Student: This site poses a chemical problem: greasy side chains, several of them aromatic, sit right beside a cluster of arginines. A binder has to cover the first and answer the positive charge of the second. The target is a STAS/SEC14 domain-containing protein from the Parcubacteria group, and the binder is a 73-residue minibinder.
Target sequence: MEKEYVYGPVGTVLTDYDGEHLFLVYGRPGKDPKEVREQGLWLADTLDKIHQEHPKNKYKILVDLDKLMLLRLDDVSRGIYREIIKRPYLKKIAISGDALNYTKILPLLIISRFRRSKIRFFLHIADAYKWLKWKTSQ
Starting binder sequence: NGGDDEEDEEYLAQVSKLLVRAAKDLQNPRYREEFEDLVLRLKELAEIEPSIVQAVYDAMSPAQRALYDRVVQ

Predicted complex (target, then binder):
């Protein structure tokens, strides 16, 4: 049974499919650094609410950047996302997008050190599903 | 081979390919600022995965290498 959480200003949607698998699809970020920060804070709060409802669950999250995501993260926004990545209830974080998306999130990946990292980036969303061992069949 | 080390090495190979592709995509002069940002990230990355940075450098155009060398020295 799935629940959707919407950041209304730009239409970003976080979907909780089954209490283990989360899917984040970004809408259009605001043009203003303050709006980018507010979206990041919304995501942090929403993930914490999901965790509070099921405190023993660990989640795998797939983040889809493939469309119009020009993630221009200032230092404040990078800090917000760095703390989200550290959430112990997030077991694996898969990000899918193009090579230019990759360059924008690279600072977050460097901090995570790549080796044995719970965060990985994929050019093809099918590879992200595979790495998360996310079965989407009937 | 057996486990976490093999998975990590396979992932690092994918990271290398992604960054090589990004550098090639950024060869167009209209992406000069994006490439300059990548150079700063490669400087940081060289401290933890120097072999990946070398692979990216080897894939750069001569103009890109000149800029990288000027920034990173």
């Amino acid at each position: 049974m799935e629940k959707e959480y919407v950041y209304g200003p730009v239409g970003t949607v976080l979907t909780d499919y089954d209490g283990e698998h989360l899917f984040l699809v970004y809408g259009r970020p605001g043009k203003d650094p303050k709006e980018v920060r507010e979206q990041g804070l919304w995501l942090a709060d929403t993930l914490d609410k999901i965790h509070q409802e099921h405190p023993k669950n660990k989640y795998k999250i797939l983040v889809d950047l493939d469309k119009l995501m020009l993630l221009r993260l200032d230092d404040v926004s990078r800090g917000i996302y760095r703390e989200i990545i550290k959430r112990p209830y997030l077991k694996k974080i898969a990000i899918s997008g193009d090579a230019l998306n990759y360059t924008k999130i690279l600072p977050l990946l460097i901090i995570s050190r790549f080796r044995r990292s719970k965060i990985r980036f994929f050019l093809h969303i099918a590879d992200a599903y595979k790495w998360l061992k996310w079965k989407t069949s009937q | 081979n057996g486990g976490d080390d093999e998975e990590d090495e396979e992932y690092l190979a994918q990271v290398s390919k992604l960054l090589v592709r990004a550098a090639k995509d950024l060869q167009n002069p209209r992406y000069r600022e994006e490439f300059e940002d990548l150079v700063l990230r490669l400087k940081e990355l060289a401290e933890i995965e120097p072999s990946i940075v070398q692979a990216v450098y080897d894939a750069m155009s001569p103009a890109q290498r000149a800029l990288y060398d000027r920034v990173v020295q």
How does the starting binder handle the site?

Tutor: With two helices. On helix 1, Asp5, Asp8 and Glu9 form salt bridges with the target's Arg116, Arg120 and Arg115, while Leu18 covers the target's Tyr102, Phe121 and Leu123. On helix 2, Leu45 and Ile48 lie against the target's Ile110 and Phe114. Bear in mind that structures and rankings alike are computed, so any binding effect here is a prediction and not a measurement.

Student: The first round combines D8E, Q14Y and D25L on helix 1 with R41H on helix 2. What happens?

Tutor: The combination ranks higher than the starting design, so all four mutations enter the template. Asp8 paired with the target's Arg120; Glu8 pairs with Arg116 as well. Gln14 only grazed Phe122, whereas Tyr14 covers Phe122 and Leu123 and its side chain hydrogen-bonds to the backbone of Leu123. Leu25 lightly meets Ala99 and Leu100, and His41 keeps Arg41's place on Leu106 and Pro107. The longer acid and the added aromatic ring probably suit this surface, but the four changes can't be ranked against each other.

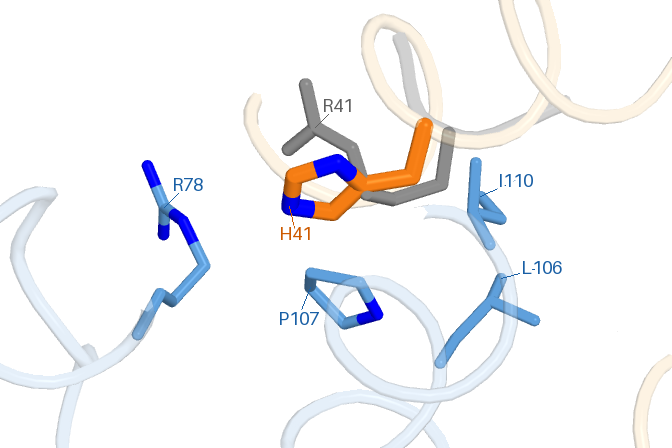
R41H, with the old side chain in gray, the new one in orange, and the target's Arg78, Leu106, Pro107 and Ile110 in blue. Only one of the repeated predictions is pictured each time, with dashes for its possible hydrogen bonds; only those that persist from model to model count as bonds in the text.

Student: Next come L12A on helix 1 and L45F on helix 2. One side chain shrinks and the other grows.

Tutor: This pair ranks far lower, and the template stays as it was. In the template, Leu12 rests on the target's Arg116, and Leu45 covers Ile110 and Phe114. With both mutations the model finds no pose it can trust, so the new contacts can't be read. Either change of size might upset the fit; the round doesn't say which.

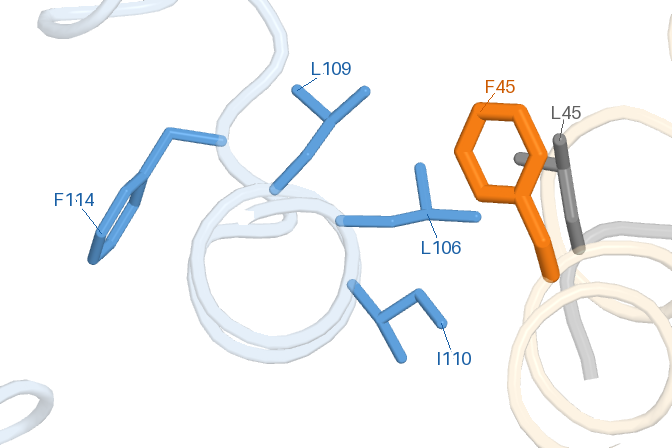
L45F, shown with the target's Leu106, Leu109, Ile110 and Phe114.

Student: What about L18F on helix 1, Y31A in the loop after it, D37Q on helix 2 and E49Q in the loop beyond?

Tutor: The set ranks far lower and is dropped. Before it, Leu18 nestles among the target's Ala99, Tyr102, Phe121 and Leu123, and Tyr31 covers Leu100. Asp37 and Glu49 form salt bridges with Arg72 and Arg116. Afterwards the predicted complex is too uncertain to interpret. Losing two negative charges opposite arginines is a likely handicap, though the other two mutations may matter as much.

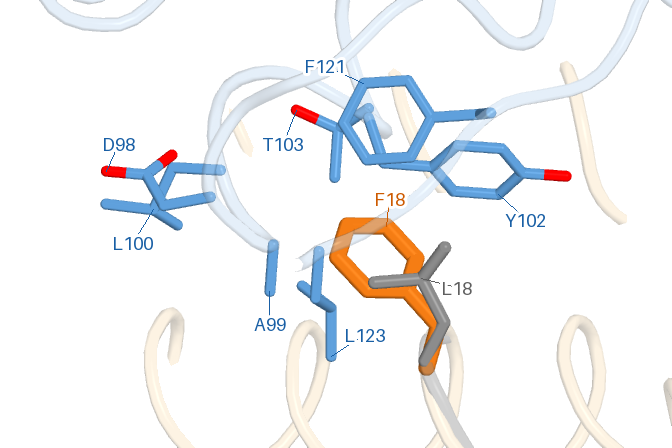
L18F, the variant laid onto the earlier design's pose, near the target's Ala99, Leu100, Tyr102 and Phe121.

Student: Then Y14W on helix 1, together with E49D in the loop. Both keep the general character of the side chain.

Tutor: Even so, the double mutant ranks far lower, and the template is unchanged. Tyr14 had covered the target's Phe122 and Leu123 while bonding to the backbone of Leu123; Glu49 had touched Phe114 and paired with Arg116. No dependable arrangement replaces these. The bulkier tryptophan and the shorter acid may each fit poorly, but they are tested only together.

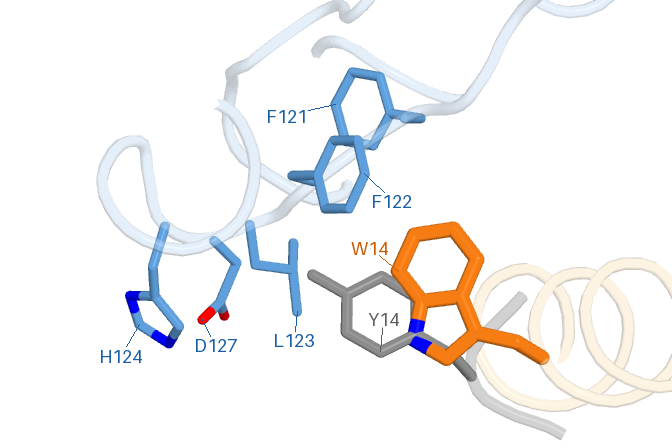
Y14W, with the target's Phe121, Phe122, Leu123, His124 and Asp127.

Student: The next round has L18G on helix 1, Y31I in the loop, and E44S and I48V on helix 2.

Tutor: It ranks lower, so none of the four is kept. Gly18 just brushes the target's Ala99, Tyr102 and Leu123, where Leu18 had covered them and Phe121 too. Ile31 leaves Leu100 for a light touch on Leu70, Ser44 moves from Ile110 to Ile111, and Val48 retains only a faint contact with Ile110. Leu45 also loses Phe114. New contacts appear, including Tyr14 with Asp127 and Leu38 with Thr103, without lifting the ranking. A glycine has no side chain to fill the greasy pocket, which plausibly contributes.

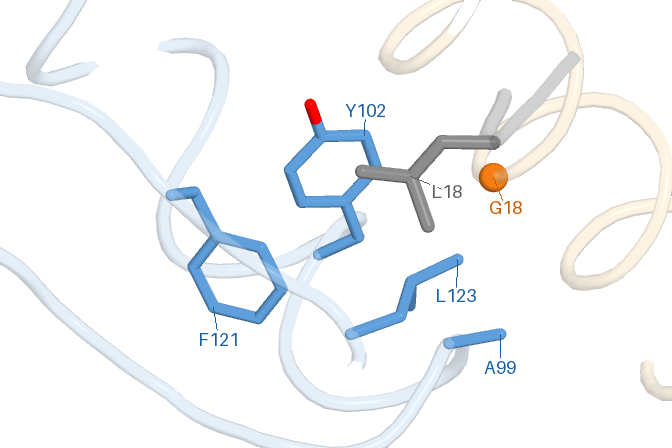
L18G, facing the target's Ala99, Tyr102, Phe121 and Leu123.

Student: Now two on helix 1: E8D, which shortens an acid, and L18K, which puts a positive charge in place of a leucine.

Tutor: They rank far lower together, and the template holds. Glu8 had bridged the target's Arg116 and Arg120, and Leu18 had covered Ala99, Tyr102, Phe121 and Leu123. No reliable pose emerges with the new residues. A charged lysine is a poor match for that largely greasy surface, which may be part of the reason, alongside the shorter acid.

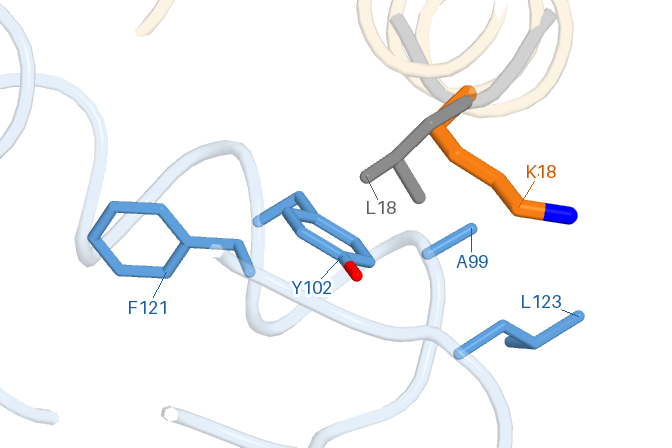
L18K, beside the target's Ala99, Tyr102, Phe121 and Leu123.

Student: How about E7I and Y14R on helix 1, with E34A on helix 2?

Tutor: That set ranks lower and isn't carried forward. Glu7 had a salt bridge with the target's Arg120; Ile7 merely skims Arg116. Arg14 swaps Tyr14's contacts for a side-chain hydrogen bond to the backbone of Phe121, but it also sits close to Arg120. Residue 34 has only slight contacts before and after. The whole pose shifts, and Leu18 loses Ala99. Removing an acid and adding a positive charge near arginines likely creates repulsion.

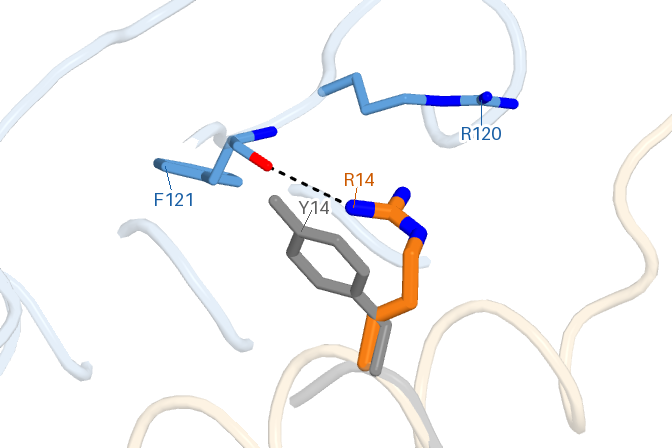
Y14R, the old binder laid onto the new pose, with the target's Arg120 and Phe121.

Student: The next round is a single mutation on helix 1, L18I. The two side chains have the same atoms in a different arrangement.

Tutor: It ranks higher, and Ile18 joins the template. Like Leu18, it covers the target's Ala99, Tyr102, Phe121 and Leu123. The one listed gain is elsewhere: Leu38 now rests on Thr103. Since nothing else changes, the improvement belongs to this mutation. The contacts don't fully explain it; the different branching may simply fit better.

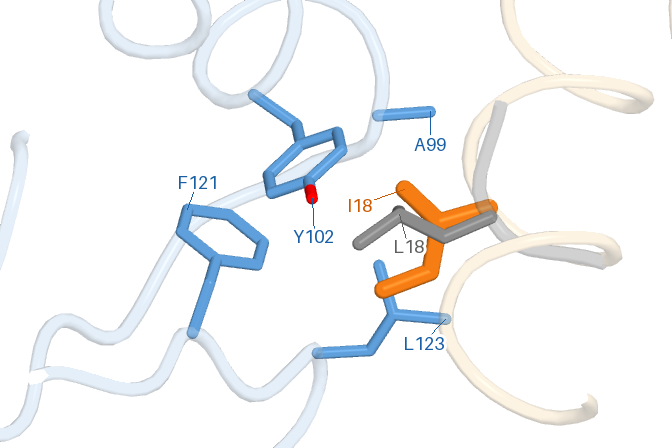
L18I, among the target's Ala99, Tyr102, Phe121 and Leu123.

Student: L12E and L19V follow, both on helix 1. Glu12 would add an acid near the arginines.

Tutor: Still, the pair ranks lower and the template stays. Glu12 only grazes the target's Arg116 and forms no salt bridge, while Val19 makes a weaker contact with Tyr102 than Leu19 did. Nearby, Glu8 loses its bridge to Arg116, Val15 leaves Tyr102, and Ile18 leaves Ala99. New contacts by Glu49 and Ile52 on Ile110 don't compensate in the ranking. The smaller valine perhaps covers too little, but Glu12 could equally be to blame.

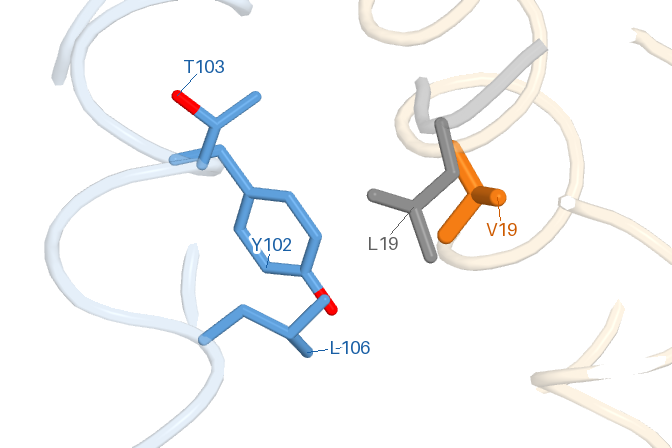
L19V, with the target's Tyr102, Thr103 and Leu106.

Student: Next is Y31T alone, in the loop between the helices. In the current template, does Tyr31 even touch the target?

Tutor: The mutation ranks far lower, although Tyr31 has no steady target contact in this template. Thr31 leaves the model without a settled pose, so Tyr31 is retained. The contacts don't account for so large a drop. An indirect role within the binder is possible, but nothing here shows it.

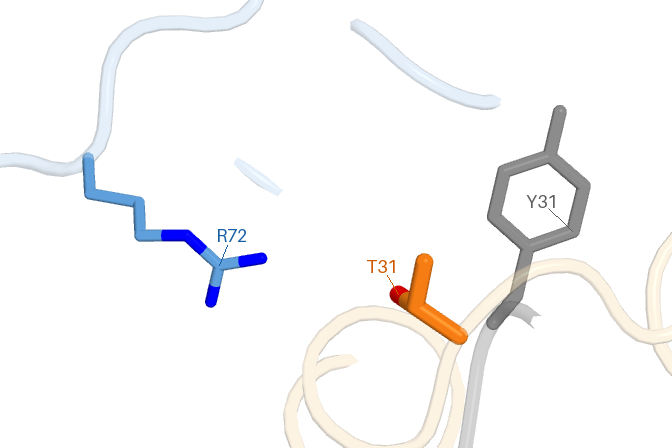
Y31T, the variant laid onto the earlier design's pose, with the target's Arg72.

Student: Then three mutations away from the target: Q27D and N28S in the loop, and V39A on helix 2.

Tutor: Together they rank higher, and all three enter the template. None of these positions touches the target steadily, before or after. The interface therefore offers no explanation, and the gain can't be divided among them.

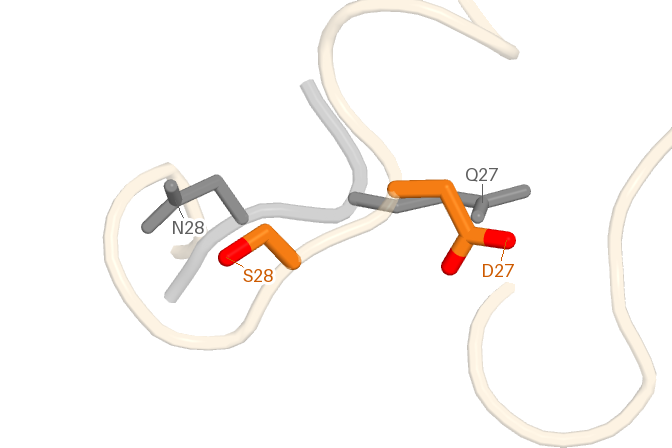
Q27D and N28S, with no target residue close enough to be drawn.

Student: Now N1D at the start of the chain, L12P and R21Q on helix 1, and L45E on helix 2.

Tutor: This group ranks far lower and is discarded. Glu45 gains a salt bridge with the target's Arg116 but gives up Ile110 and Phe114, which Leu45 had covered. Pro12 and Gln21 make weaker contacts than Leu12 and Arg21 did, and residue 1 touches nothing. Glu7 loses its bridge to Arg120, and Tyr14 leaves Leu123. Proline tends to disrupt a helix, so it may contribute, but this round can't isolate it.

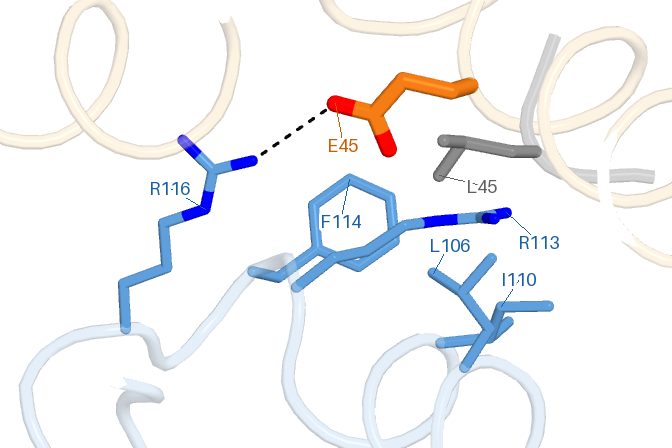
L45E, with the target's Leu106, Ile110, Arg113, Phe114 and Arg116.

Student: What do L26R, near the end of helix 1, and L38I, on helix 2, do?

Tutor: They rank far lower, and neither is kept. Curiously, both new side chains hold their predecessors' contacts: Arg26 on the target's Leu100 and Ile38 on Thr103. The visible losses lie elsewhere, as Tyr14 leaves Leu123 and Leu45 leaves Phe114. A charged arginine is a less natural partner for a leucine, which could matter, but the size of the drop isn't really explained.

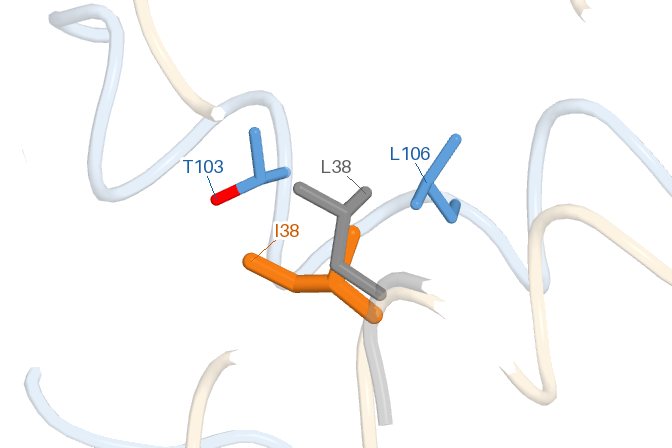
L38I, next to the target's Thr103 and Leu106.

Student: D37R is next, alone on helix 2. It reverses a charge.

Tutor: It ranks lower, so Asp37 stays. Asp37 has no steady target contact in this template, but Arg37 comes close to the target's Arg72. Two positive charges repel, which is the likely reason.

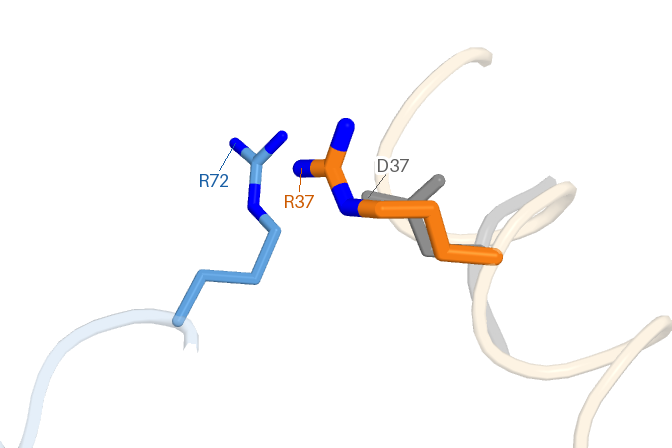
D37R, near the target's Arg72.

Student: Two more on helix 1: Y11F, which removes only a hydroxyl, and S16A.

Tutor: The pair ranks far lower and the template is unchanged. Tyr11 had covered the target's Arg116 and Arg120, with its side chain hydrogen-bonded to the backbone of Phe121. Phe11 lies on Phe114 and Arg116 without that bond. Leu12 also loses Arg116, and Glu49 loses Phe114. Residue 16 touches nothing in either version. The missing hydroxyl is the natural suspect, though two mutations changed at once.

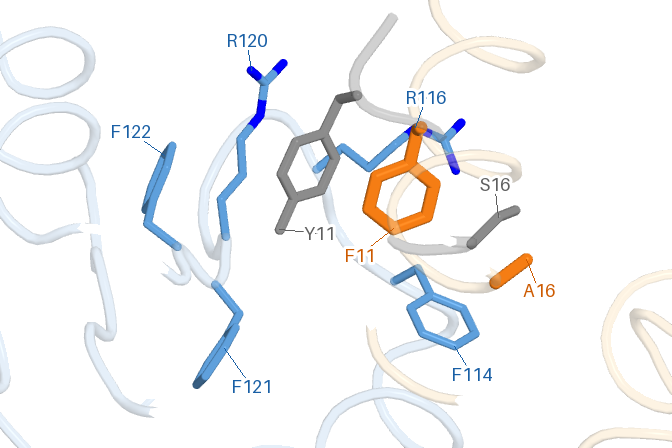
Y11F and S16A, with the target's Phe114, Arg116, Arg120, Phe121 and Phe122.

Student: And E8D, V15H and R21E, all on helix 1?

Tutor: They rank far lower and are left out. Asp8 only skims the target's Arg116, so Glu8's bridges to Arg116 and Arg120 are gone. His15 actually adds contact, with a hydrogen bond to Tyr102 and packing on Phe114, and Glu21 remains on Ala99. Glu44 gains a bridge to Arg78, while Ile48 leaves Ile110 and Glu49 leaves Phe114. The shorter acid's lost charge pairing is a plausible cause, but not an isolated one.

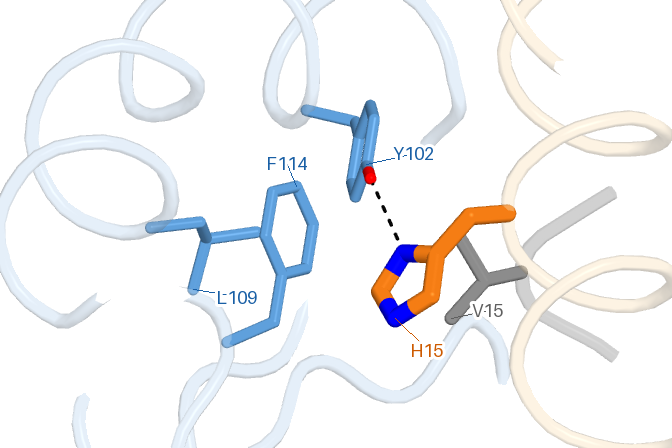
V15H, with the target's Tyr102, Leu109 and Phe114.

Student: Here Y11F comes back, this time without S16A.

Tutor: Alone, it ranks far lower, and Tyr11 remains. The model no longer offers a pose worth reading, so Tyr11's packing on the target's Arg116 and Arg120 and its bond to the Phe121 backbone have no clear replacement. Only the hydroxyl differs, so its polar contact probably matters a great deal in the predictions.

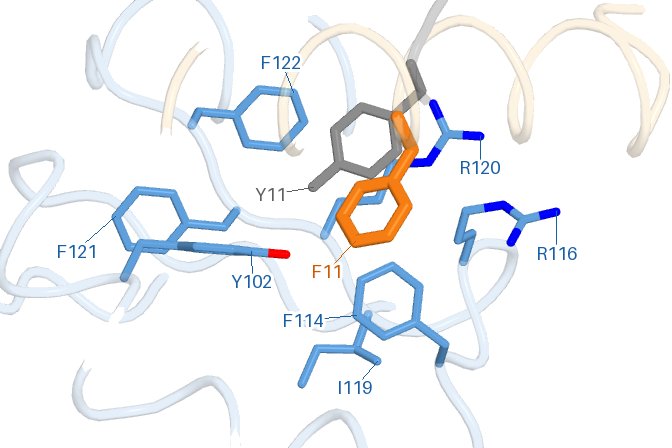
Y11F, the variant laid onto the earlier design's pose, near the target's Arg116, Arg120, Phe121 and Phe122.

Student: Then L38D by itself on helix 2. Could an acid find a partner there?

Tutor: It ranks lower, even though it does find partners. Asp38 stays on the target's Thr103, adds a hydrogen bond to it, and forms a salt bridge with Lys104. Leu38 had only the packing on Thr103, and it stays in the template. Those polar gains perhaps don't repay the loss of a greasy side chain.

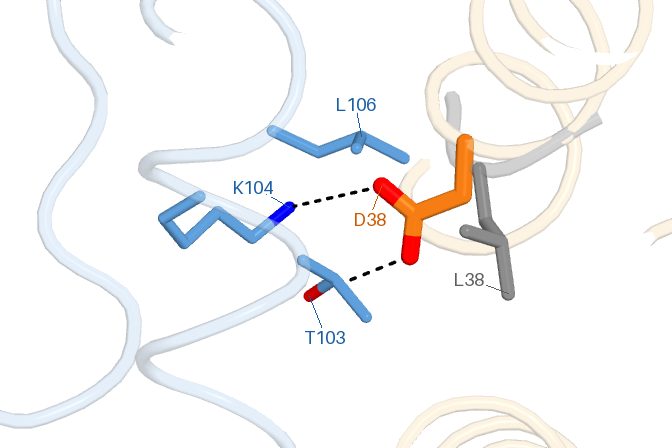
L38D, with the target's Thr103, Lys104 and Leu106.

Student: Next, S16V on helix 1 and V72T near the end of the chain.

Tutor: The pair ranks higher, and both are carried forward. Neither position touches the target before or after, so the interface can't explain the gain or say which mutation brings it.

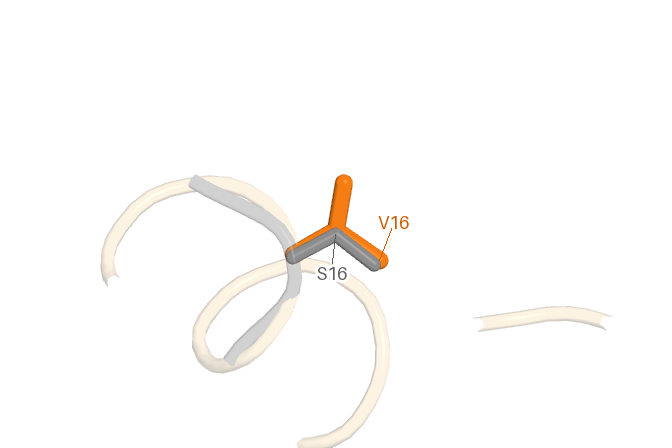
S16V, with no target residue close enough to be drawn.

Student: Which design stands as the best overall, then?

Tutor: The template with those last two mutations. It ranks far higher than the starting design, though whether it really binds is unknown.
Final binder sequence: NGGDDEEEEEYLAYVVKILVRAAKLLDSPRYREEFEDLALHLKELAEIEPSIVQAVYDAMSPAQRALYDRVTQ

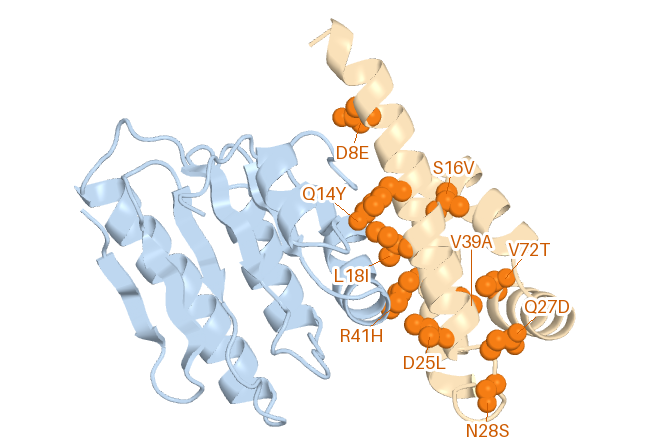
The whole final complex, with the target in pale blue, the binder in pale orange, and side chains that differ from the start as orange spheres.

Student: So what does this target want from a binder?

Tutor: On the arginine side, the predictions favor acids and a tyrosine. Glu7 and Glu8 face the target's Arg120 and Arg116, and Glu49 pairs with Arg116. Shortening Glu8 or Glu49 appears only in losing combinations, so that lesson is tentative. Tyr11 is firmer: losing its hydroxyl alone is costly. Tyr14 suits Phe122 and Leu123 better than tryptophan or arginine in the sets tried, though never in isolation.

In the middle of helix 1, the predictions favor greasy side chains of the right shape. Ile18 is the clearest case, beating leucine on its own, while phenylalanine, glycine and lysine all sit in losing groups. Val15, Leu19 and Ala22 continue that surface over Tyr102 and Ala99, and Leu25 and Leu26 reach Leu100. Leu12 lies on Arg116, and every replacement tried there ranks lower, always in company.

On helix 2, keep Leu38 on Thr103, and Leu45 and Ile48 on Ile110. An acid at 38 ranks lower even with a new salt bridge, so a polar contact gained is no guarantee.

Avoid adding positive charge near the target's arginines, as D37R shows most cleanly. And don't judge a position by contact alone: Tyr31 matters in the predictions without a steady partner, and two of the gains come from residues that never touch the target.